# Fitting a nanobody to the UPF0250 protein E2O54_03995

The binder covered a surface where a helix, a pair of strands and their neighbouring loops meet on E2O54_03995, a UPF0250 protein from a Gammaproteobacteria bacterium. It was a patch of aliphatic side chains with polar, charged edges.

Target: MSDQQSPRIEFPCDYPIKIVGENRADFITKVVEVTRRHAPEVTLAQVRVRNSREGNYASVTITIRATGEAQLKRLHADLQTYAAVRLVL

Starting nanobody: QVQLQESGGGLVQAGGSLRLSCAASGTISSIALAGWYRQAPGKERELVASILGSGGAYYADSVKGRFTISRDNAKNTVYLQMNSLKPEDTAVYYCAVLVFLRSSGGYYEDYWGQGTQVTVSS

Here is the predicted structure of the unmutated complex.
């Protein structure tokens, strides 16, 4: 019985990655820096920030030109190593 | 509130140089990410160059080797040095920044300048 088939992602594609983390002055700089190791084209145009209502967290969406699942997995893992990152979707 | 003051645009002959400045005023804790974009008549706005708060730079292919983005953190100012200008560089150039503001416990916000005209004649 198979009931967990996900649609395959066709690469290359524009892939939005959501990162939630601590609302601090270096959060976005560090997250973009890490992301650029995997997707060097990322600039302000690909970055969208939302602050939490109480100001405790910032949510950033970075849209990259994803080239494959291996790239996404490495980026996800790399982002998770930054202590200020709380969640990567 | 943050305001961006763009300067350094103007008319220049092909092969010439200009230096654009974008000074951010207000109660800014830091500039996380900044960039220069340009829009020629009838075209969509496009990236020229981008710089991280930590200093890493990225350039559009059309300007690599000719343009240099830099920043002065003490002055909250971003610069674009444009050398070897060509007529196809003619556009309105916009500064954009993503800043961290300390008011109200801190938050991120992006700001765009009003634009400065760069015209490169043959």
């Amino acid at each position: 019985m198979s009931d967990q088939q996900s649609p395959r992602i066709e690469f290359p594609c524009d892939y939005p990655i959501k990162i939630v983390g601590e609302n601090r002055a270096d959060f976005i700089t560090k997250v973009v820096e890490v992301t650029r190791r995997h997707a060097p084209e990322v600039t302000l145009a690909q970055v969208r920030v939302r602050n939490s209502r109480e100001g405790n967290y910032a949510s950033v969406t970075i849209t990259i030109r994803a080239t494959g699942e291996a790239q996404l997995k490495r980026l996800h893992a790399d982002l998770q190593t930054y202590a200020a990152v709380r969640l990567v979707l | 509130q943050v305001q961006l003051q763009e300067s350094g645009g103007g008319l220049v002959q092909a092969g010439g140089s200009l230096r654009l400045s974008c000074a951010a005023s207000g109660t800014i804790s830091s500039i996380a990410l900044a960039g220069w974009y340009r829009q020629a008549p009838g075209k969509e706005r496009e990236l020229v160059a981008s710089i991280l708060g930590s200093g890493g730079a990225y350039y559009a292919d059309s300007v690599k080797g000719r343009f240099t983005i830099s920043r002065d953190n003490a002055k909250n100012t971003v610069y674009l040095q444009m050398n070897s200008l060509k007529p196809e560089d003619t556009a309105v150039y916009y500064c954009a920044v993503l800043v961290f503001l300390r008011s109200s416990g801190g938050y991120y916000e992006d700001y765009w300048g009003q634009g400065t005209q760069v015209t490169v004649s043959s």

Numbering runs sequentially along each chain, without an antibody scheme. All structures were computed, and every verdict on binding came from scoring a predicted interface, not from measurement.

At the start, binder L33 and L98 lay against target L44, and binder L52 rested on the helix at V32, E33 and R36. In CDR3, Y108 touched target I28, V49 and A58 and hydrogen-bonded to the backbone around A25. Each candidate was compared with its parent, the best design up to then. Mutations always refer to the binder.

## 1. Positions 56, 58 and 106

G to D at position 56, Y to F at 58 and G to V at 106 gave a much poorer predicted binder. In the parent, G56 grazed target R36, Y58 lay on P40 and E41, and the G106 backbone hydrogen-bonded to N23. The candidate had no reliable pose, though branched valine may have restricted a loop that needed glycine's freedom.

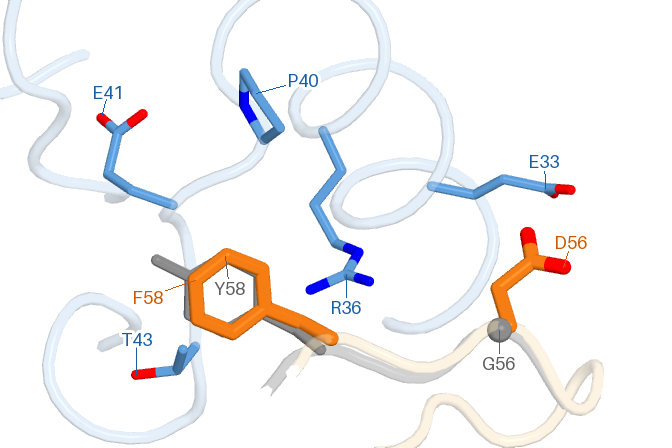
Y58F and G56D near target R36, P40 and E41, with old side chains gray, new ones orange and target residues blue. These views use one predicted model apiece and draw its polar contacts as dashes; a bond that most other predictions lack is treated as absent in the text.

## 2. Positions 52 and 109

With L to F at position 52 and E to S at 109, the modelled interaction got stronger, and this became the parent. F52 kept target V32 and R36 and exchanged E33 for T43, while binder S54 picked up E33. Position 109 made no lasting contact either way. The broader ring probably covered the helix better, although it was not tested alone and binder A32 and Y37 lost hydrogen bonds.

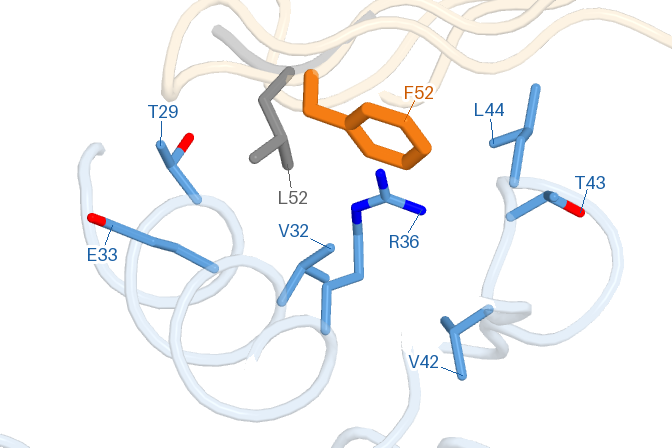
L52F beside target V32, R36 and T43.

## 3. Positions 53 and 107

G to N at position 53 and Y to E at 107 weakened the modelled interaction sharply. G53 had skimmed target T29, and Y107 had rested on N51. No trustworthy pose emerged; crowding in CDR2 or trading a ring for a charge could have been responsible.

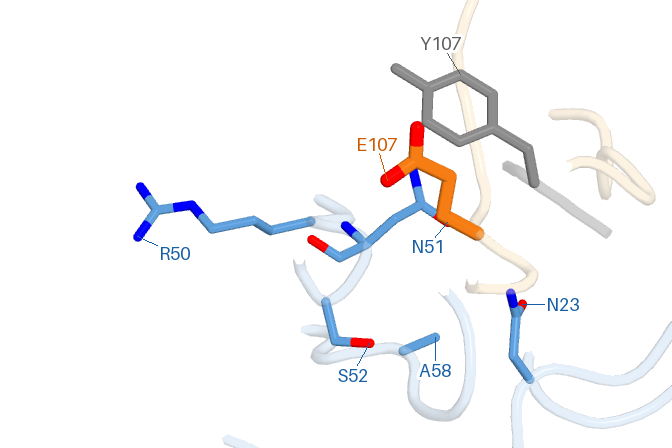
Y107E near target R50 and N51, overlaid on the parent's pose.

## 4. Positions 33, 54 and 106

Combining L to G at position 33, S to R at 54 and G to R at 106 produced a far poorer predicted binder. Its placement was uncertain. Glycine removed a side chain that had covered target V32, L44 and V47, while bulky arginines replaced the small residues touching E33 and N23.

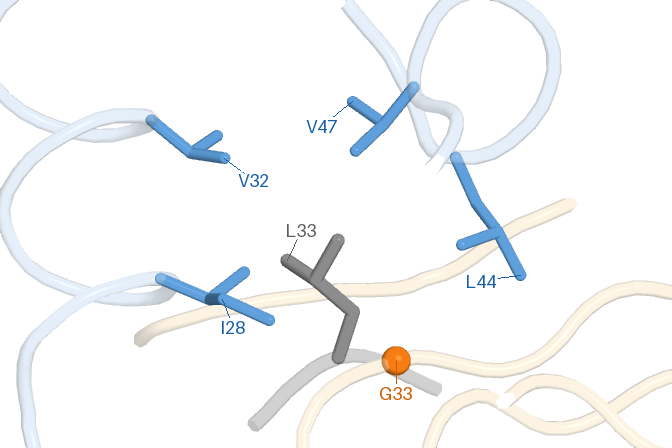
L33G against target V32, L44 and V47.

## 5. Positions 32, 100 and 110

A to S at position 32, F to Y at 100 and D to L at 110 made a better predicted binder, and all were carried forward. Y100 still lay on target N23, R24 and A25 but added a hydrogen bond to N23, as did the binder's G105 backbone. S32 stayed on I28, and L110 brushed L44. Both the polar ring and the removal of a charge near a hydrophobic patch plausibly helped.

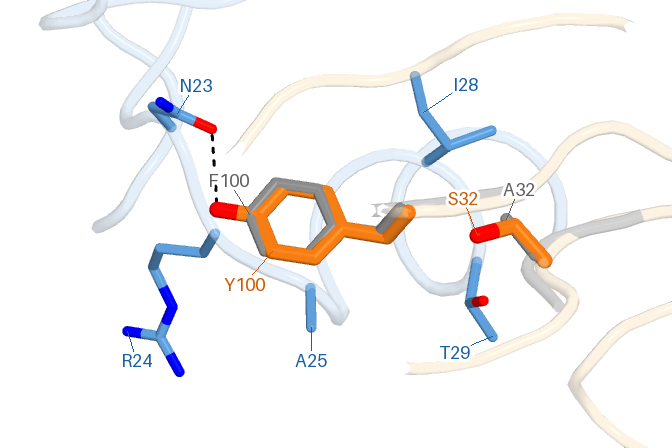
F100Y and A32S by target N23, R24, A25 and I28.

## 6. Positions 35, 52 and 98

After G to R at position 35, F to Y at 52 and L to F at 98, the modelled interaction was much weaker. G35 had sat just beside target L44, F52 on V32, R36 and T43, and L98 on V49. Each replacement was larger, suggesting crowding, but no dependable pose was available to confirm it.

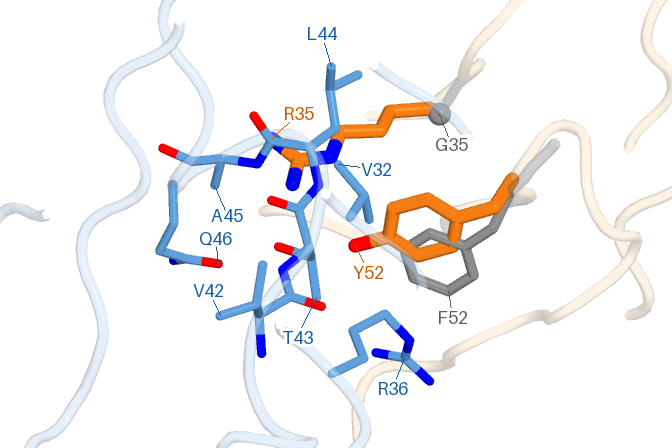
F52Y and G35R near target V32, R36 and L44, overlaid on the parent's pose.

## 7. Positions 52, 58 and 107

F to M at position 52, Y to R at 58 and Y to F at 107 left the modelled interaction about the same, so the parent stayed. M52 held target V32 and R36, swapping T43 for T29 and E33, and F107 kept N51. R58 hydrogen-bonded to the P40 backbone but came close to the like-charged R36. Gains and costs may have cancelled.

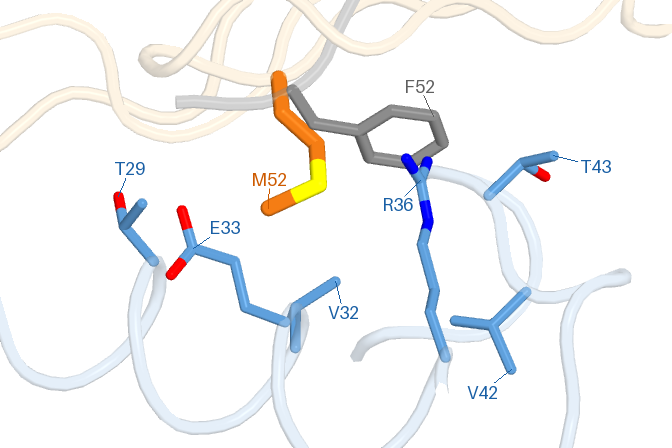
F52M against target T29, V32, E33 and R36.

## 8. Positions 30 and 33

The candidate with S to F at position 30 and L to T at 33 was a far poorer predicted binder. It found no convincing pose. Shorter, polar threonine probably could not replace leucine on target L44 and V47, though the new ring at 30, where serine had grazed A25, may also have interfered.

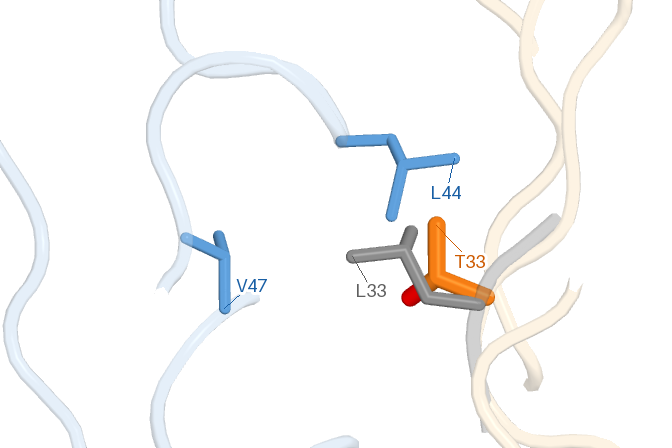
L33T near target L44 and V47, overlaid on the parent's pose.

## 9. Positions 30 and 58

S to W at position 30 and Y to Q at 58 made the modelled interaction much weaker. W30 settled on target A25, while binder Y100 lost R24 and A25, and G105 lost its bond to N23. Q58 gave up T43 and only brushed R36. Tryptophan seemed to gain its contact at CDR3's expense.

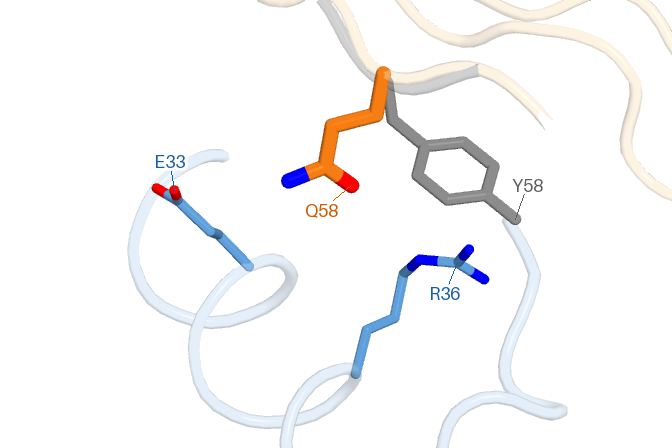
Y58Q near target E33 and R36, with the parent overlaid on the new pose.

## 10. Positions 33 and 106

L to F at position 33 with G to S at 106 yielded a much poorer predicted binder. No pose could be trusted. The rigid ring may have fitted target L44 and V47 less well than leucine, or even serine may have disturbed the loop at N23.

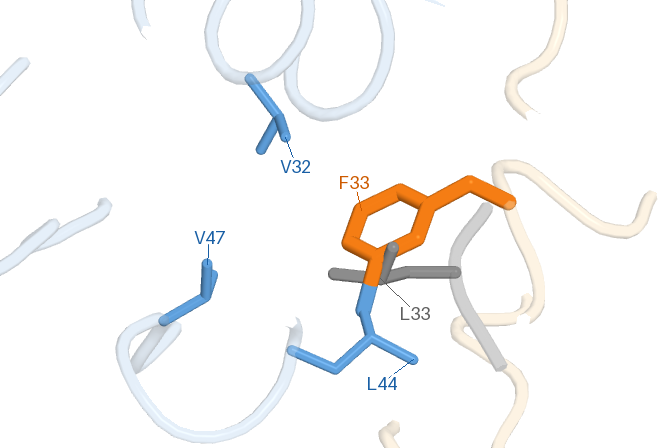
L33F beside target V32, L44 and V47.

## 11. Positions 50, 106 and 107

With S to E at position 50, G to T at 106 and Y to I at 107, the modelled interaction weakened greatly. Yet E50 formed a salt bridge with target R36, and I107 reached N23 and G55 as well as N51. Those gains apparently did not offset the losses: position 106's backbone bond to N23, L33's contact with V47, and the hold of F52 and Y58 on T43.

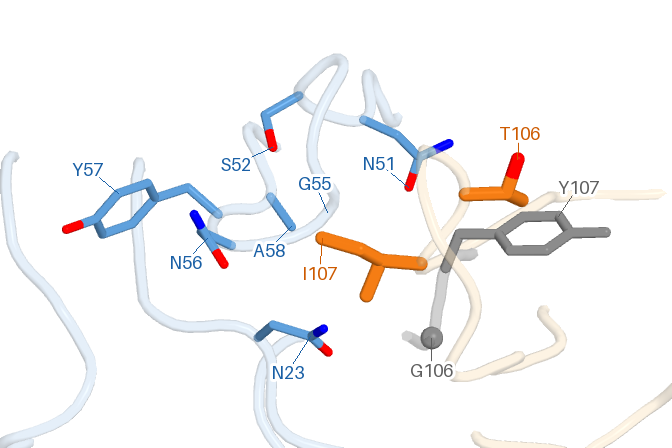
Y107I and G106T near target N23, N51 and G55.

## 12. Positions 34 and 110

A to L at position 34 and L to V at 110 resulted in a far poorer predicted binder. Both original residues had only skimmed target L44, and the candidate lacked a credible pose, so the contacts did not explain the drop.

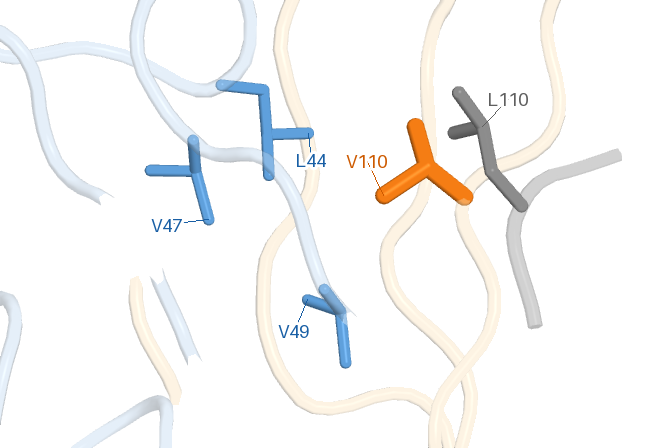
L110V near target L44, V47 and V49.

## 13. Positions 29 and 98

S to V at position 29 and L to I at 98 strengthened the modelled interaction, giving a new parent. L98 had touched only target V49, whereas I98 spanned L44, V47 and V49. V29 came lightly against A25. Binder S50 and Y100 gained hydrogen bonds to the L44 and N23 backbones, and Y108 reached F27. Isoleucine's branching probably suited the aliphatic patch, though V29 may have contributed.

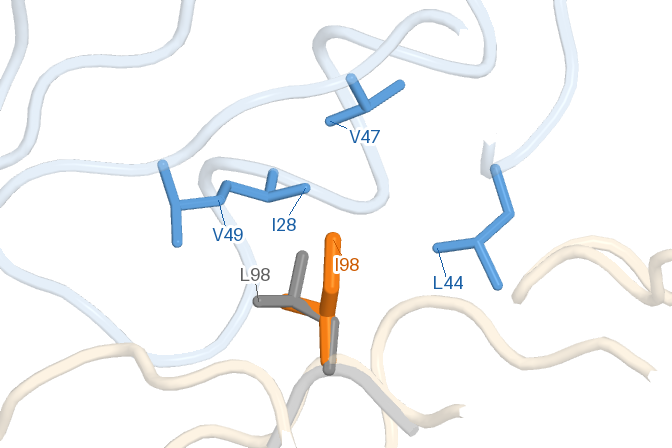
L98I against target L44, V47 and V49.

## 14. Positions 32 and 35

S to Y at position 32 and G to Y at 35 left the modelled interaction far weaker. The small originals had sat by target I28 and L44, respectively. The rings probably lacked room, although the pose was too uncertain to tell.

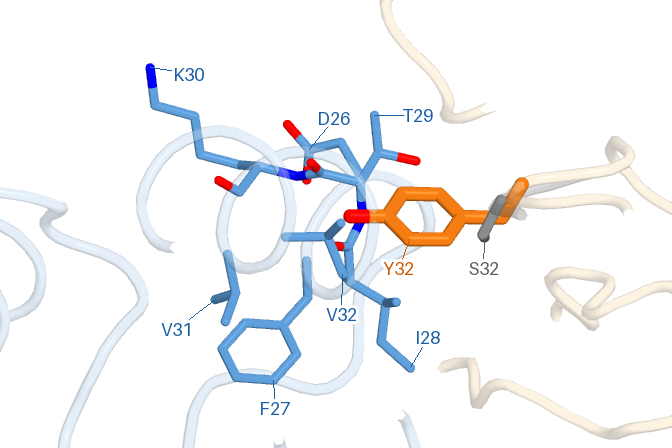
S32Y near target I28 and T29, overlaid on the parent's pose.

## 15. Positions 50, 52 and 100

A much poorer predicted binder came from S to R at position 50, F to G at 52 and Y to F at 100. It had no reliable placement. Together these stripped the ring from target V32, R36 and T43, removed a hydroxyl near N23 and probably brought positive charge toward R36.

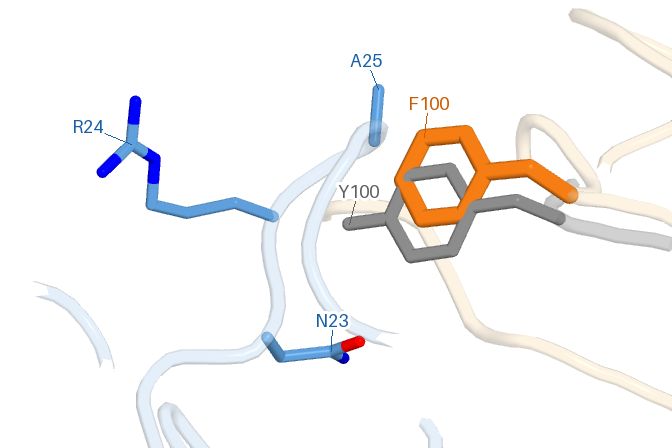
Y100F beside target N23, R24 and A25.

## 16. Positions 35 and 52

G to D at position 35 and F to P at 52 greatly weakened the modelled interaction. P52 made no lasting contact where phenylalanine had covered the helix, and D35 put a charge against hydrophobic target L44. Binder L33 shifted from V47 to V32, and S50 lost its bond to the L44 backbone.

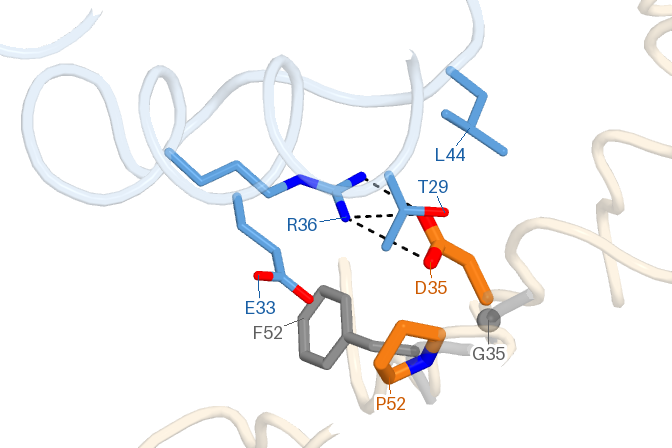
F52P and G35D near target R36 and L44, with the parent overlaid on the new pose.

## What this target wants from a binder

Candidate 13 was the best overall, a far better predicted binder than the start, with a confidently modelled interface. It carried S29V, A32S, L52F, L98I, F100Y, E109S and D110L.

Final sequence: QVQLQESGGGLVQAGGSLRLSCAASGTIVSISLAGWYRQAPGKERELVASIFGSGGAYYADSVKGRFTISRDNAKNTVYLQMNSLKPEDTAVYYCAVIVYLRSSGGYYSLYWGQGTQVTVSS

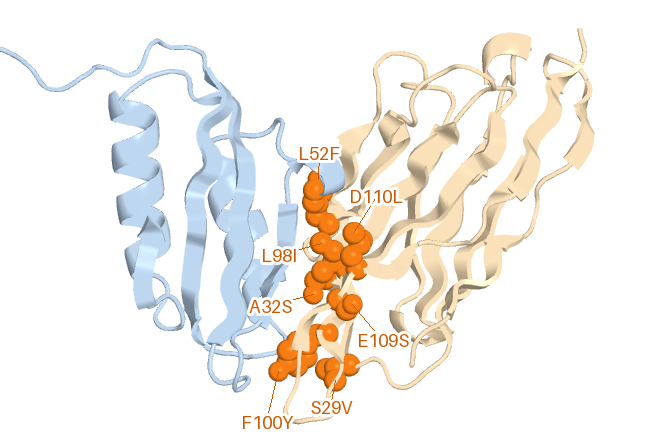
The final complex, with the target pale blue, the binder pale orange and side chains differing from the start as orange spheres.

Mutations always came in groups, so individual preferences remain inferences. The predictions favored aliphatic side chains, binder L33 and I98, over target L44, V47 and V49. They favored a sizeable nonpolar residue at binder 52, phenylalanine or possibly methionine, on target V32 and R36. Around target N23 they favored binder Y100 and G106, with an aromatic ring at 107 against N51. Binder Y108 was never varied, but combined hydrophobic packing with backbone hydrogen bonds in both the first and final designs.

The predictions argued against bulk at binder positions 30, 32 and 35, and against replacing L33 or G106: every such candidate fared much worse. New charges paid poorly too, even when one formed a salt bridge with target R36.